Our target is a thioredoxin-related protein from Alphaproteobacteria.

Here is its sequence: MLRSFVLSAAMTVAFFSLAKAETVLLMAEERGCYWCARWTEEIGPIYPKTAVGKTAPLIRYNRRDETPDVLLTNSVRFTPTFILAHDGQEVGRIEGYPGEDFFWALLKSLFTDANIAIDETGKTNDS

And here is the minibinder we start from: SEKMAEIRRLAREFRNWYIEGKRQFRLAGERAERHRAAGRGRREDEEDLERQKRDHVALMPQWARQFAQLARRILQ

Predicted structure:
Amino acid sequence: MLRSFVLSAAMTVAFFSLAKAETVLLMAEERGCYWCARWTEEIGPIYPKTAVGKTAPLIRYNRRDETPDVLLTNSVRFTPTFILAHDGQEVGRIEGYPGEDFFWALLKSLFTDANIAIDETGKTNDS
Amino acid sequence: SEKMAEIRRLAREFRNWYIEGKRQFRLAGERAERHRAAGRGRREDEEDLERQKRDHVALMPQWARQFAQLARRILQ
């Protein structure tokens, strides 16, 4: 009886783990990158507060360092480069930072094209 | 219309990115020259700056295509 409960609980946890999708936004940067600094000033403070940012938390790394454990479609050539990753695989990227409105529009397009739902649980729930 | 207003904002942002980027790289180059003349220049920093200048120019055609694609989506 106790061994059966342990096996059932383990399978339930494993099932939840397998069903849980992980989405992150990687930001490849480098020292002296003007557009990286612009993104950090303009978007950085607000990104984690947005529904998009909660769905895909930011992971920053230096392009000269070891790449995070994500399968990239192509090497990083430009900084900043933003890589939308889902379950350890790149599903899209934004190469460069052309400004706030452009960044948000392109990022939204990446989510749409990858069929990744944006987590809206932090927003108003009137039902 | 709101769709055309959004496209115009994106177009202004793209234009400003190109113009402002070129200005900022020129200013950074002038600072690097002043540092070199004062004996404080660093070769690695100057090489990175030159690469970033080339990258800014190289990204322009890619961004023009991305802008056109995004504009088409907005109009649909």

Every structure and binding effect that follows is predicted by computation, not measured.

## Variant 1: E13S

Versus the starting design, our first baseline, the E13S variant is probably an equally good binder. In the binder's first helix, E13 hydrogen-bonds to the backbone of target E100, D101 and F102, but also sits near D101's negative charge. Serine gives up both the bonds and the repulsion, which may roughly cancel. We keep E13.

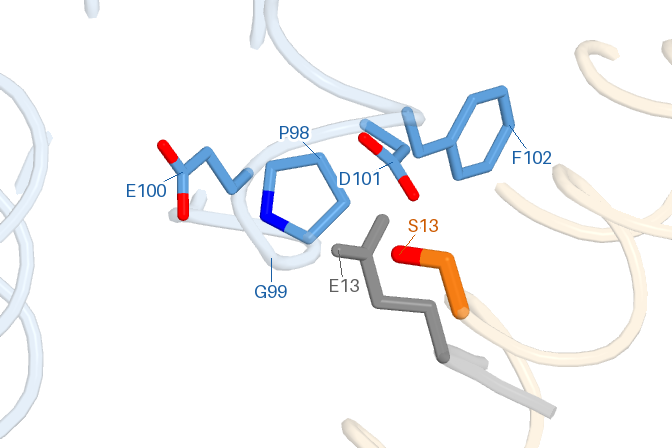
E13S beside target G99, E100, D101 and F102, with the old side chain gray, the new one orange and the target's residues blue. Here and below, any dashes link polar atoms that lie close in one sampled model; the text counts only contacts that most of the models share.

## Variant 2: W63Y

With W63Y in place, the binder is predicted to outbind the baseline by a wide margin. From the second helix, tryptophan spreads across target I94, E95, G96, P98, F102 and L106, with one hydrogen bond to the E95 backbone. Tyrosine covers less ground, but bonds to the backbone of both E95 and Y97. A ring tipped with a hydroxyl seems to suit this exposed backbone. Binder D55 also gains a salt bridge to target R77. This becomes our baseline.

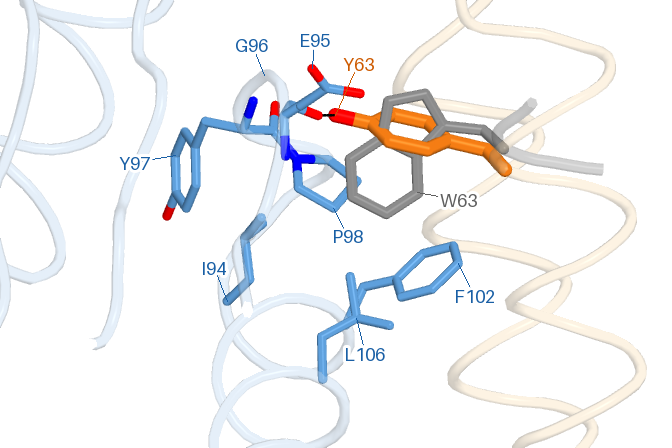
W63Y among target E95, G96, Y97, P98 and F102.

## Variant 3: D55V/L59Q

For predicted binding, D55V/L59Q is highly detrimental. Both positions, in the second helix, still touch target F78. But valine cannot keep the salt bridge to target R77, and glutamine trades leucine's packing against target E95 for a backbone hydrogen bond. Burying a polar amide may be costly, though we cannot separate the two mutations. We take neither.

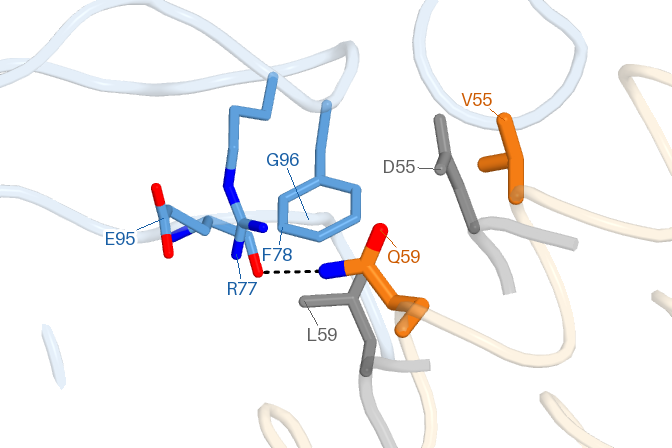
D55V/L59Q with target R77, F78, E95 and G96.

## Variant 4: W17V/F67I

The thing to know about W17V/F67I is that it greatly weakens the modelled interaction. Binder position 17 still meets target W35 and P98, and position 67 still meets target F102, but smaller side chains may fill those spaces less well than rings. Binder Y63 also loses its bond to the target's E95 backbone, and binder D55 its salt bridge. Either mutation could be responsible, and the baseline stands.

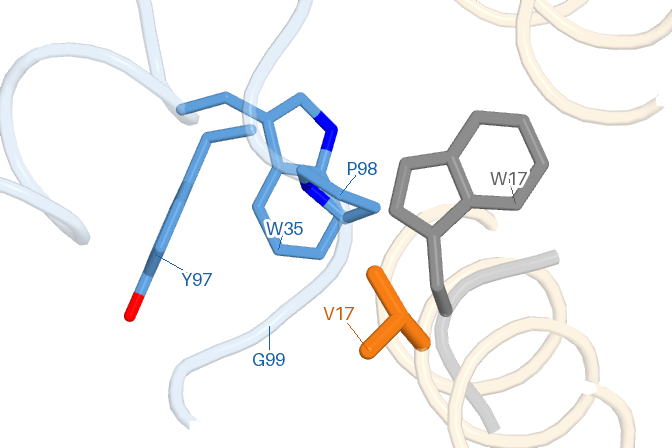
W17V against target W35, Y97, P98 and G99.

## Variant 5: Q66R

Next to the baseline, the Q66R variant is predicted to be the weaker binder. In the second helix, Q66 rests on target L106. Arginine keeps that contact, adds target F102 and hydrogen-bonds to the backbone of target R93. Those additions don't explain the decline; perhaps a charge is unwelcome beside this hydrophobic patch. We stay with glutamine.

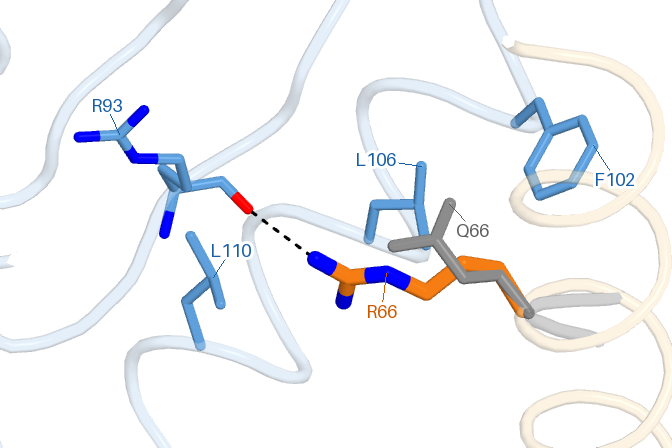
Q66R near target R93, F102 and L106.

## Variant 6: Q24I

With Q24I in place, the binder is expected to match the baseline. This first-helix position leans on target Y34 whether it is polar or hydrophobic, so a greasier side chain seems to buy little. Notice that binder D55's salt bridge disappears here without an evident penalty. Q24 stays.

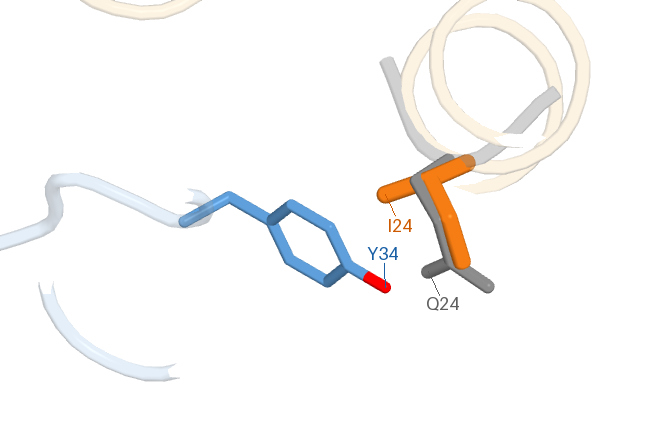
Q24I next to target Y34.

## Variant 7: R73K

For binding to the target, R73K is computed to be neutral. Near the end of the second helix, arginine makes a hydrogen bond to target S109 and a salt bridge to target D113. Lysine, also long and positive, makes both. We leave the arginine in.

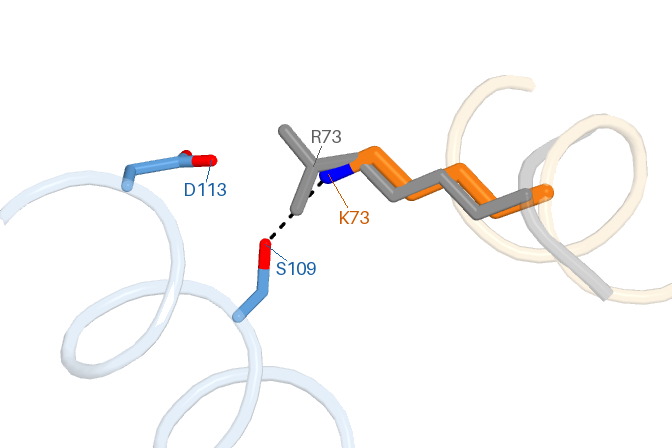
R73K with target S109 and D113.

## Variant 8: E13N/W17I

What E13N/W17I does is sharply weaken the predicted interaction. The shorter asparagine keeps backbone bonds to target D101 and F102 but lets go of E100. Isoleucine still touches target W35 and P98, without tryptophan's broad face. Both variants that remove binder W17 fare much worse, and position 13 tolerates serine, so suspicion falls on the missing ring. That remains an inference, since neither variant changes W17 alone. We drop the pair.

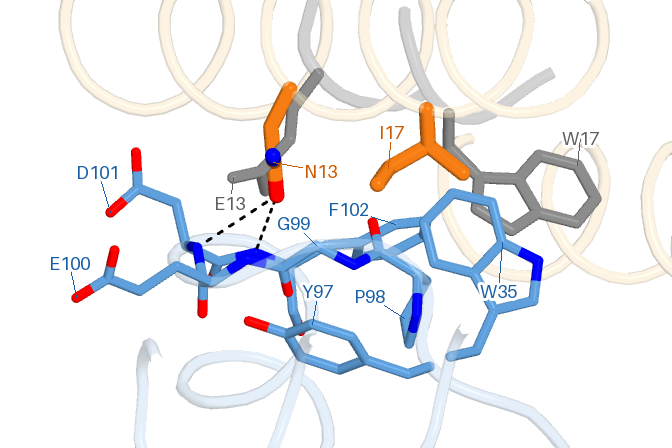
E13N/W17I with target W35 and the stretch from Y97 to F102.

## Variant 9: Q24L/R73T

Versus the baseline, Q24L/R73T is predicted to bind more weakly. Leucine maintains the contact with target Y34, while the short, uncharged threonine loses hold of target S109 and D113. It is tempting to blame those lost polar contacts, but leucine's fit could matter too, as could threonine's modest taste for helices. Neither mutation goes forward.

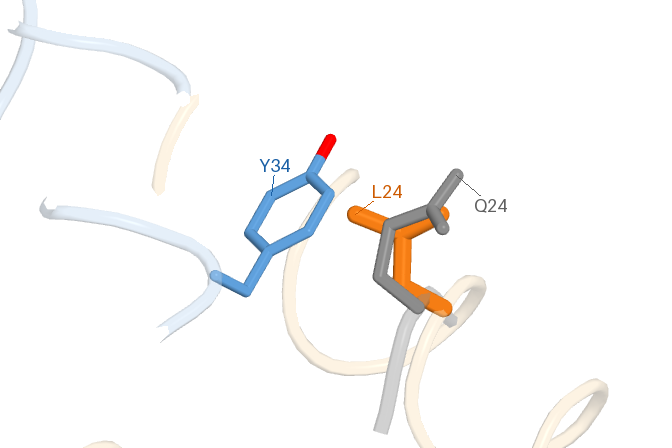
Q24L beside target Y34.

## Variant 10: D55Y

Carrying D55Y, the binder comes out about level with the baseline in predicted binding. Aspartate pairs with target R77 and touches F78. Tyrosine gives up the charge pair, keeps F78, reaches target W35 and G96, and bonds to the target's Y97 backbone. Meanwhile binder H56 and Y63 each lose some packing, so this looks like an even trade. We keep D55.

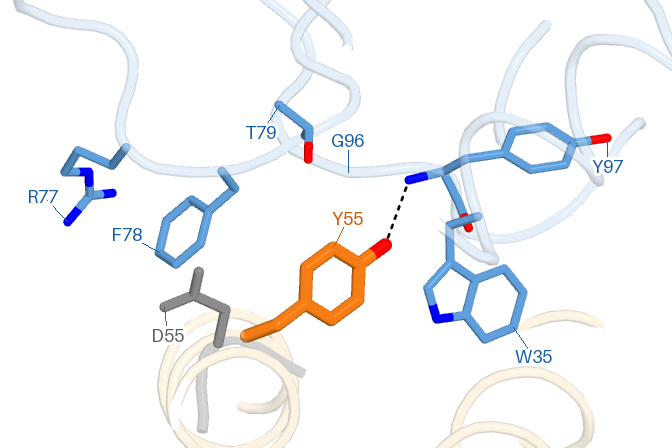
D55Y among target W35, R77, F78, G96 and Y97.

## Variant 11: A58G/Y63R

For modelled binding, A58G/Y63R is detrimental. Binder A58 only grazes target R77 and F78; glycine loses that touch and may loosen the second helix. Arginine at 63 retains the bond to the target's E95 backbone but not the one to Y97. That fits the idea that tyrosine's paired bonds matter, although glycine may share the blame. The baseline is unchanged.

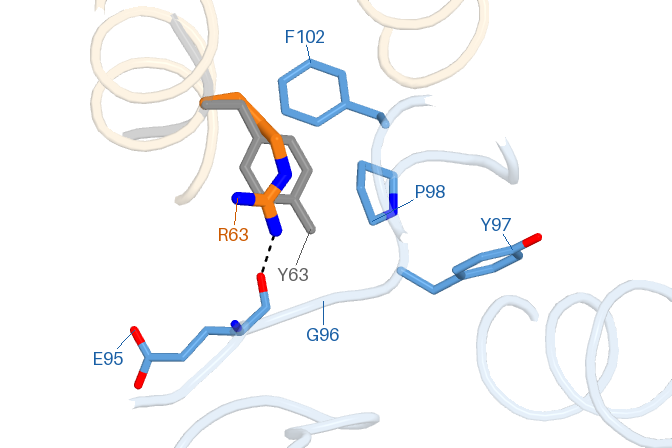
Y63R facing target E95, G96, Y97, P98 and F102.

## Variant 12: L10I/F25I

The point about L10I/F25I is that it strengthens the predicted interaction. Both positions are in the first helix. Isoleucine at 10 sits against target D101 and F102, just as leucine does, while isoleucine at 25 gives up phenylalanine's contact with target W35. The contacts offer no clear explanation. A better fit at 10 or less crowding at 25 is possible, but neither gets the credit alone. We carry both into the new baseline.

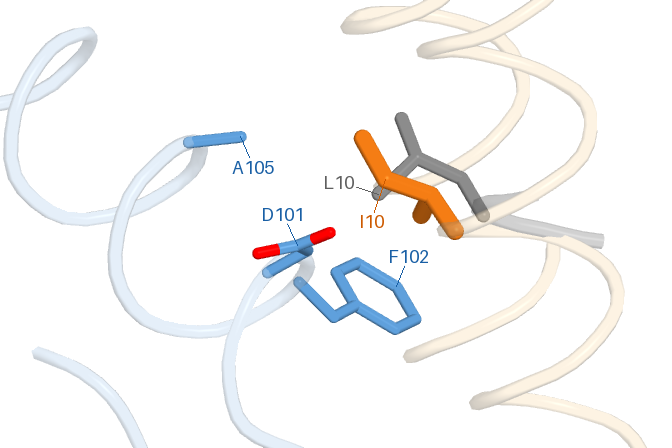
L10I against target D101, F102 and A105.

## Variant 13: F67V

Compared with this baseline, the F67V variant is expected to bind equally well. Binder F67 only brushes target F102, and the smaller valine packs against it, so the ring seems dispensable. That points further toward W17 as the costly loss in W17V/F67I. With nothing gained, F67 remains.

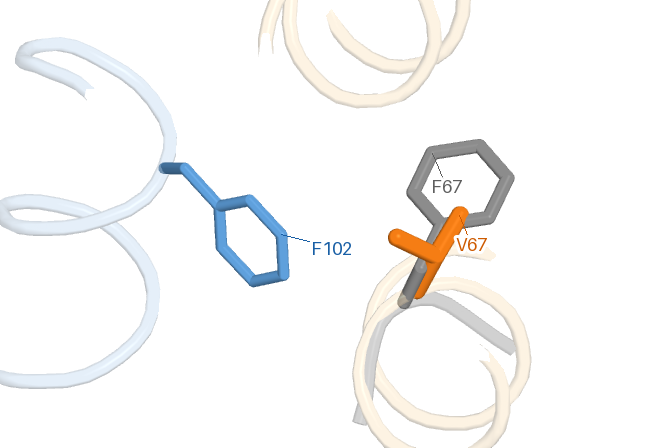
F67V beside target F102.

## Variant 14: E20I/R51N

With E20I/R51N in place, the binder appears to match the baseline in the predictions. In the first helix, isoleucine keeps E20's packing against target Y34 and W35 but loses the hydrogen bond to Y34. In the second, asparagine loses R51's salt bridge to target E30. Either these polar contacts are worth little, or hydrophobic packing makes up for them. We adopt neither mutation.

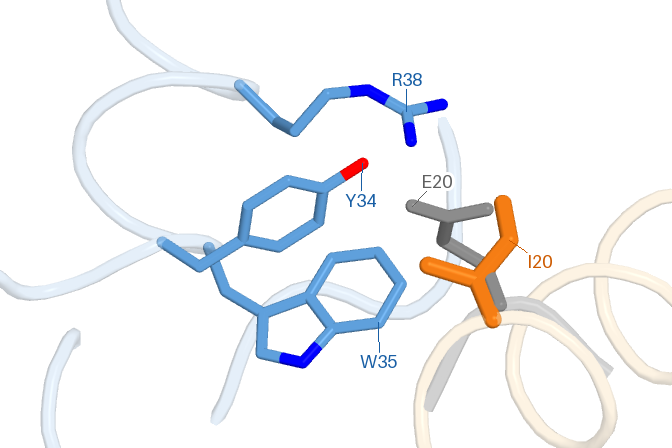
E20I with target Y34, W35 and R38.

## Variant 15: F67W

As far as computed binding goes, F67W is neutral. Tryptophan, like phenylalanine, makes only glancing contact with target F102, so the extra bulk apparently finds nothing more to hold. Again we keep F67.

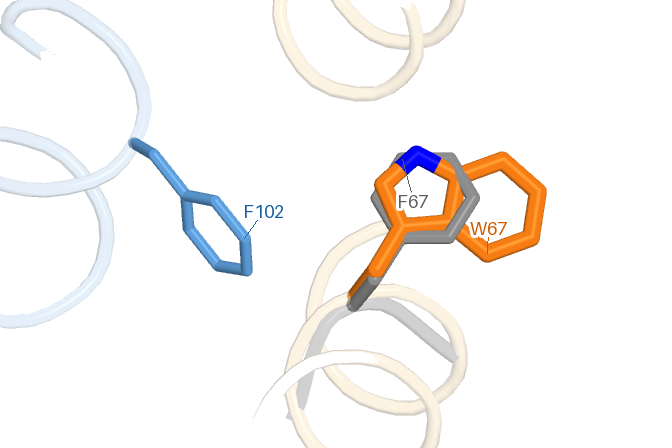
F67W near target F102.

## Variant 16: R73H

The thing to know about R73H is that it leaves the predicted binding about where it is. Histidine makes no lasting contact with the target, so the links to its S109 and D113 are gone at no clear cost. Their loss alone is therefore unlikely to explain Q24L/R73T. R73 stays.

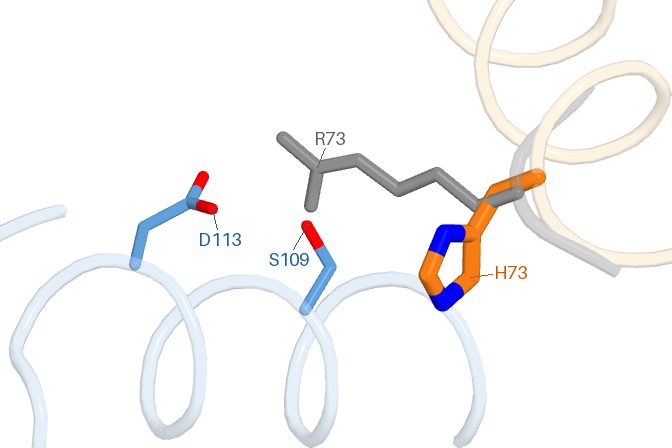
R73H with target S109 and D113.

## What the target asks for

Our best design overall is L10I/F25I/W63Y, predicted to bind far better than the start, with a confidently modelled interface.

Here is its sequence: SEKMAEIRRIAREFRNWYIEGKRQIRLAGERAERHRAAGRGRREDEEDLERQKRDHVALMPQYARQFAQLARRILQ

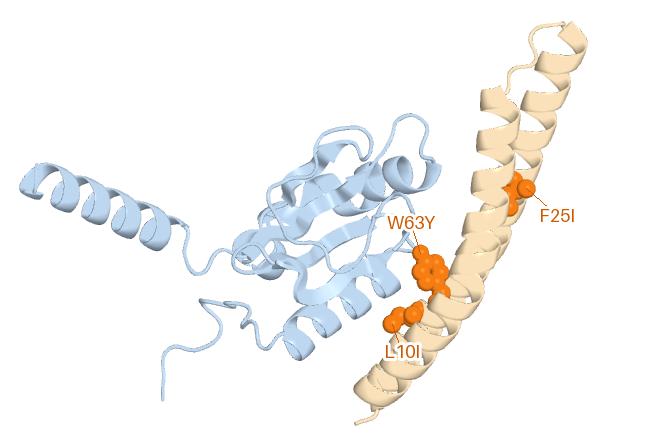
The whole final complex, with the target pale blue, the binder pale orange and the side chains of L10I/F25I/W63Y as orange spheres.

So what do the predictions favor? Most clearly, tyrosine at binder position 63, bonding to the backbone of target E95 and Y97 while resting on P98 and F102. Around it they favor hydrophobic packing: tryptophan at 17 against target W35 and P98, leucine at 59 against target F78, and isoleucine at 10 against target F102, accompanied by isoleucine at 25. Those preferences come from paired mutations, so hold them more loosely.

The predictions are more relaxed elsewhere. Binder position 67 accepts small or large hydrophobic side chains, 13 accepts serine, 24 isoleucine and 55 tyrosine, and the salt bridges from 51, 55 and 73 each look dispensable or replaceable.

They argue against arginine at 66 and, less certainly, against arginine at 63, a small branched residue at 17 or a polar one at 59. What they favor for this target is a binder that satisfies its exposed backbone and covers the neighboring rings with well-fitted hydrophobic side chains.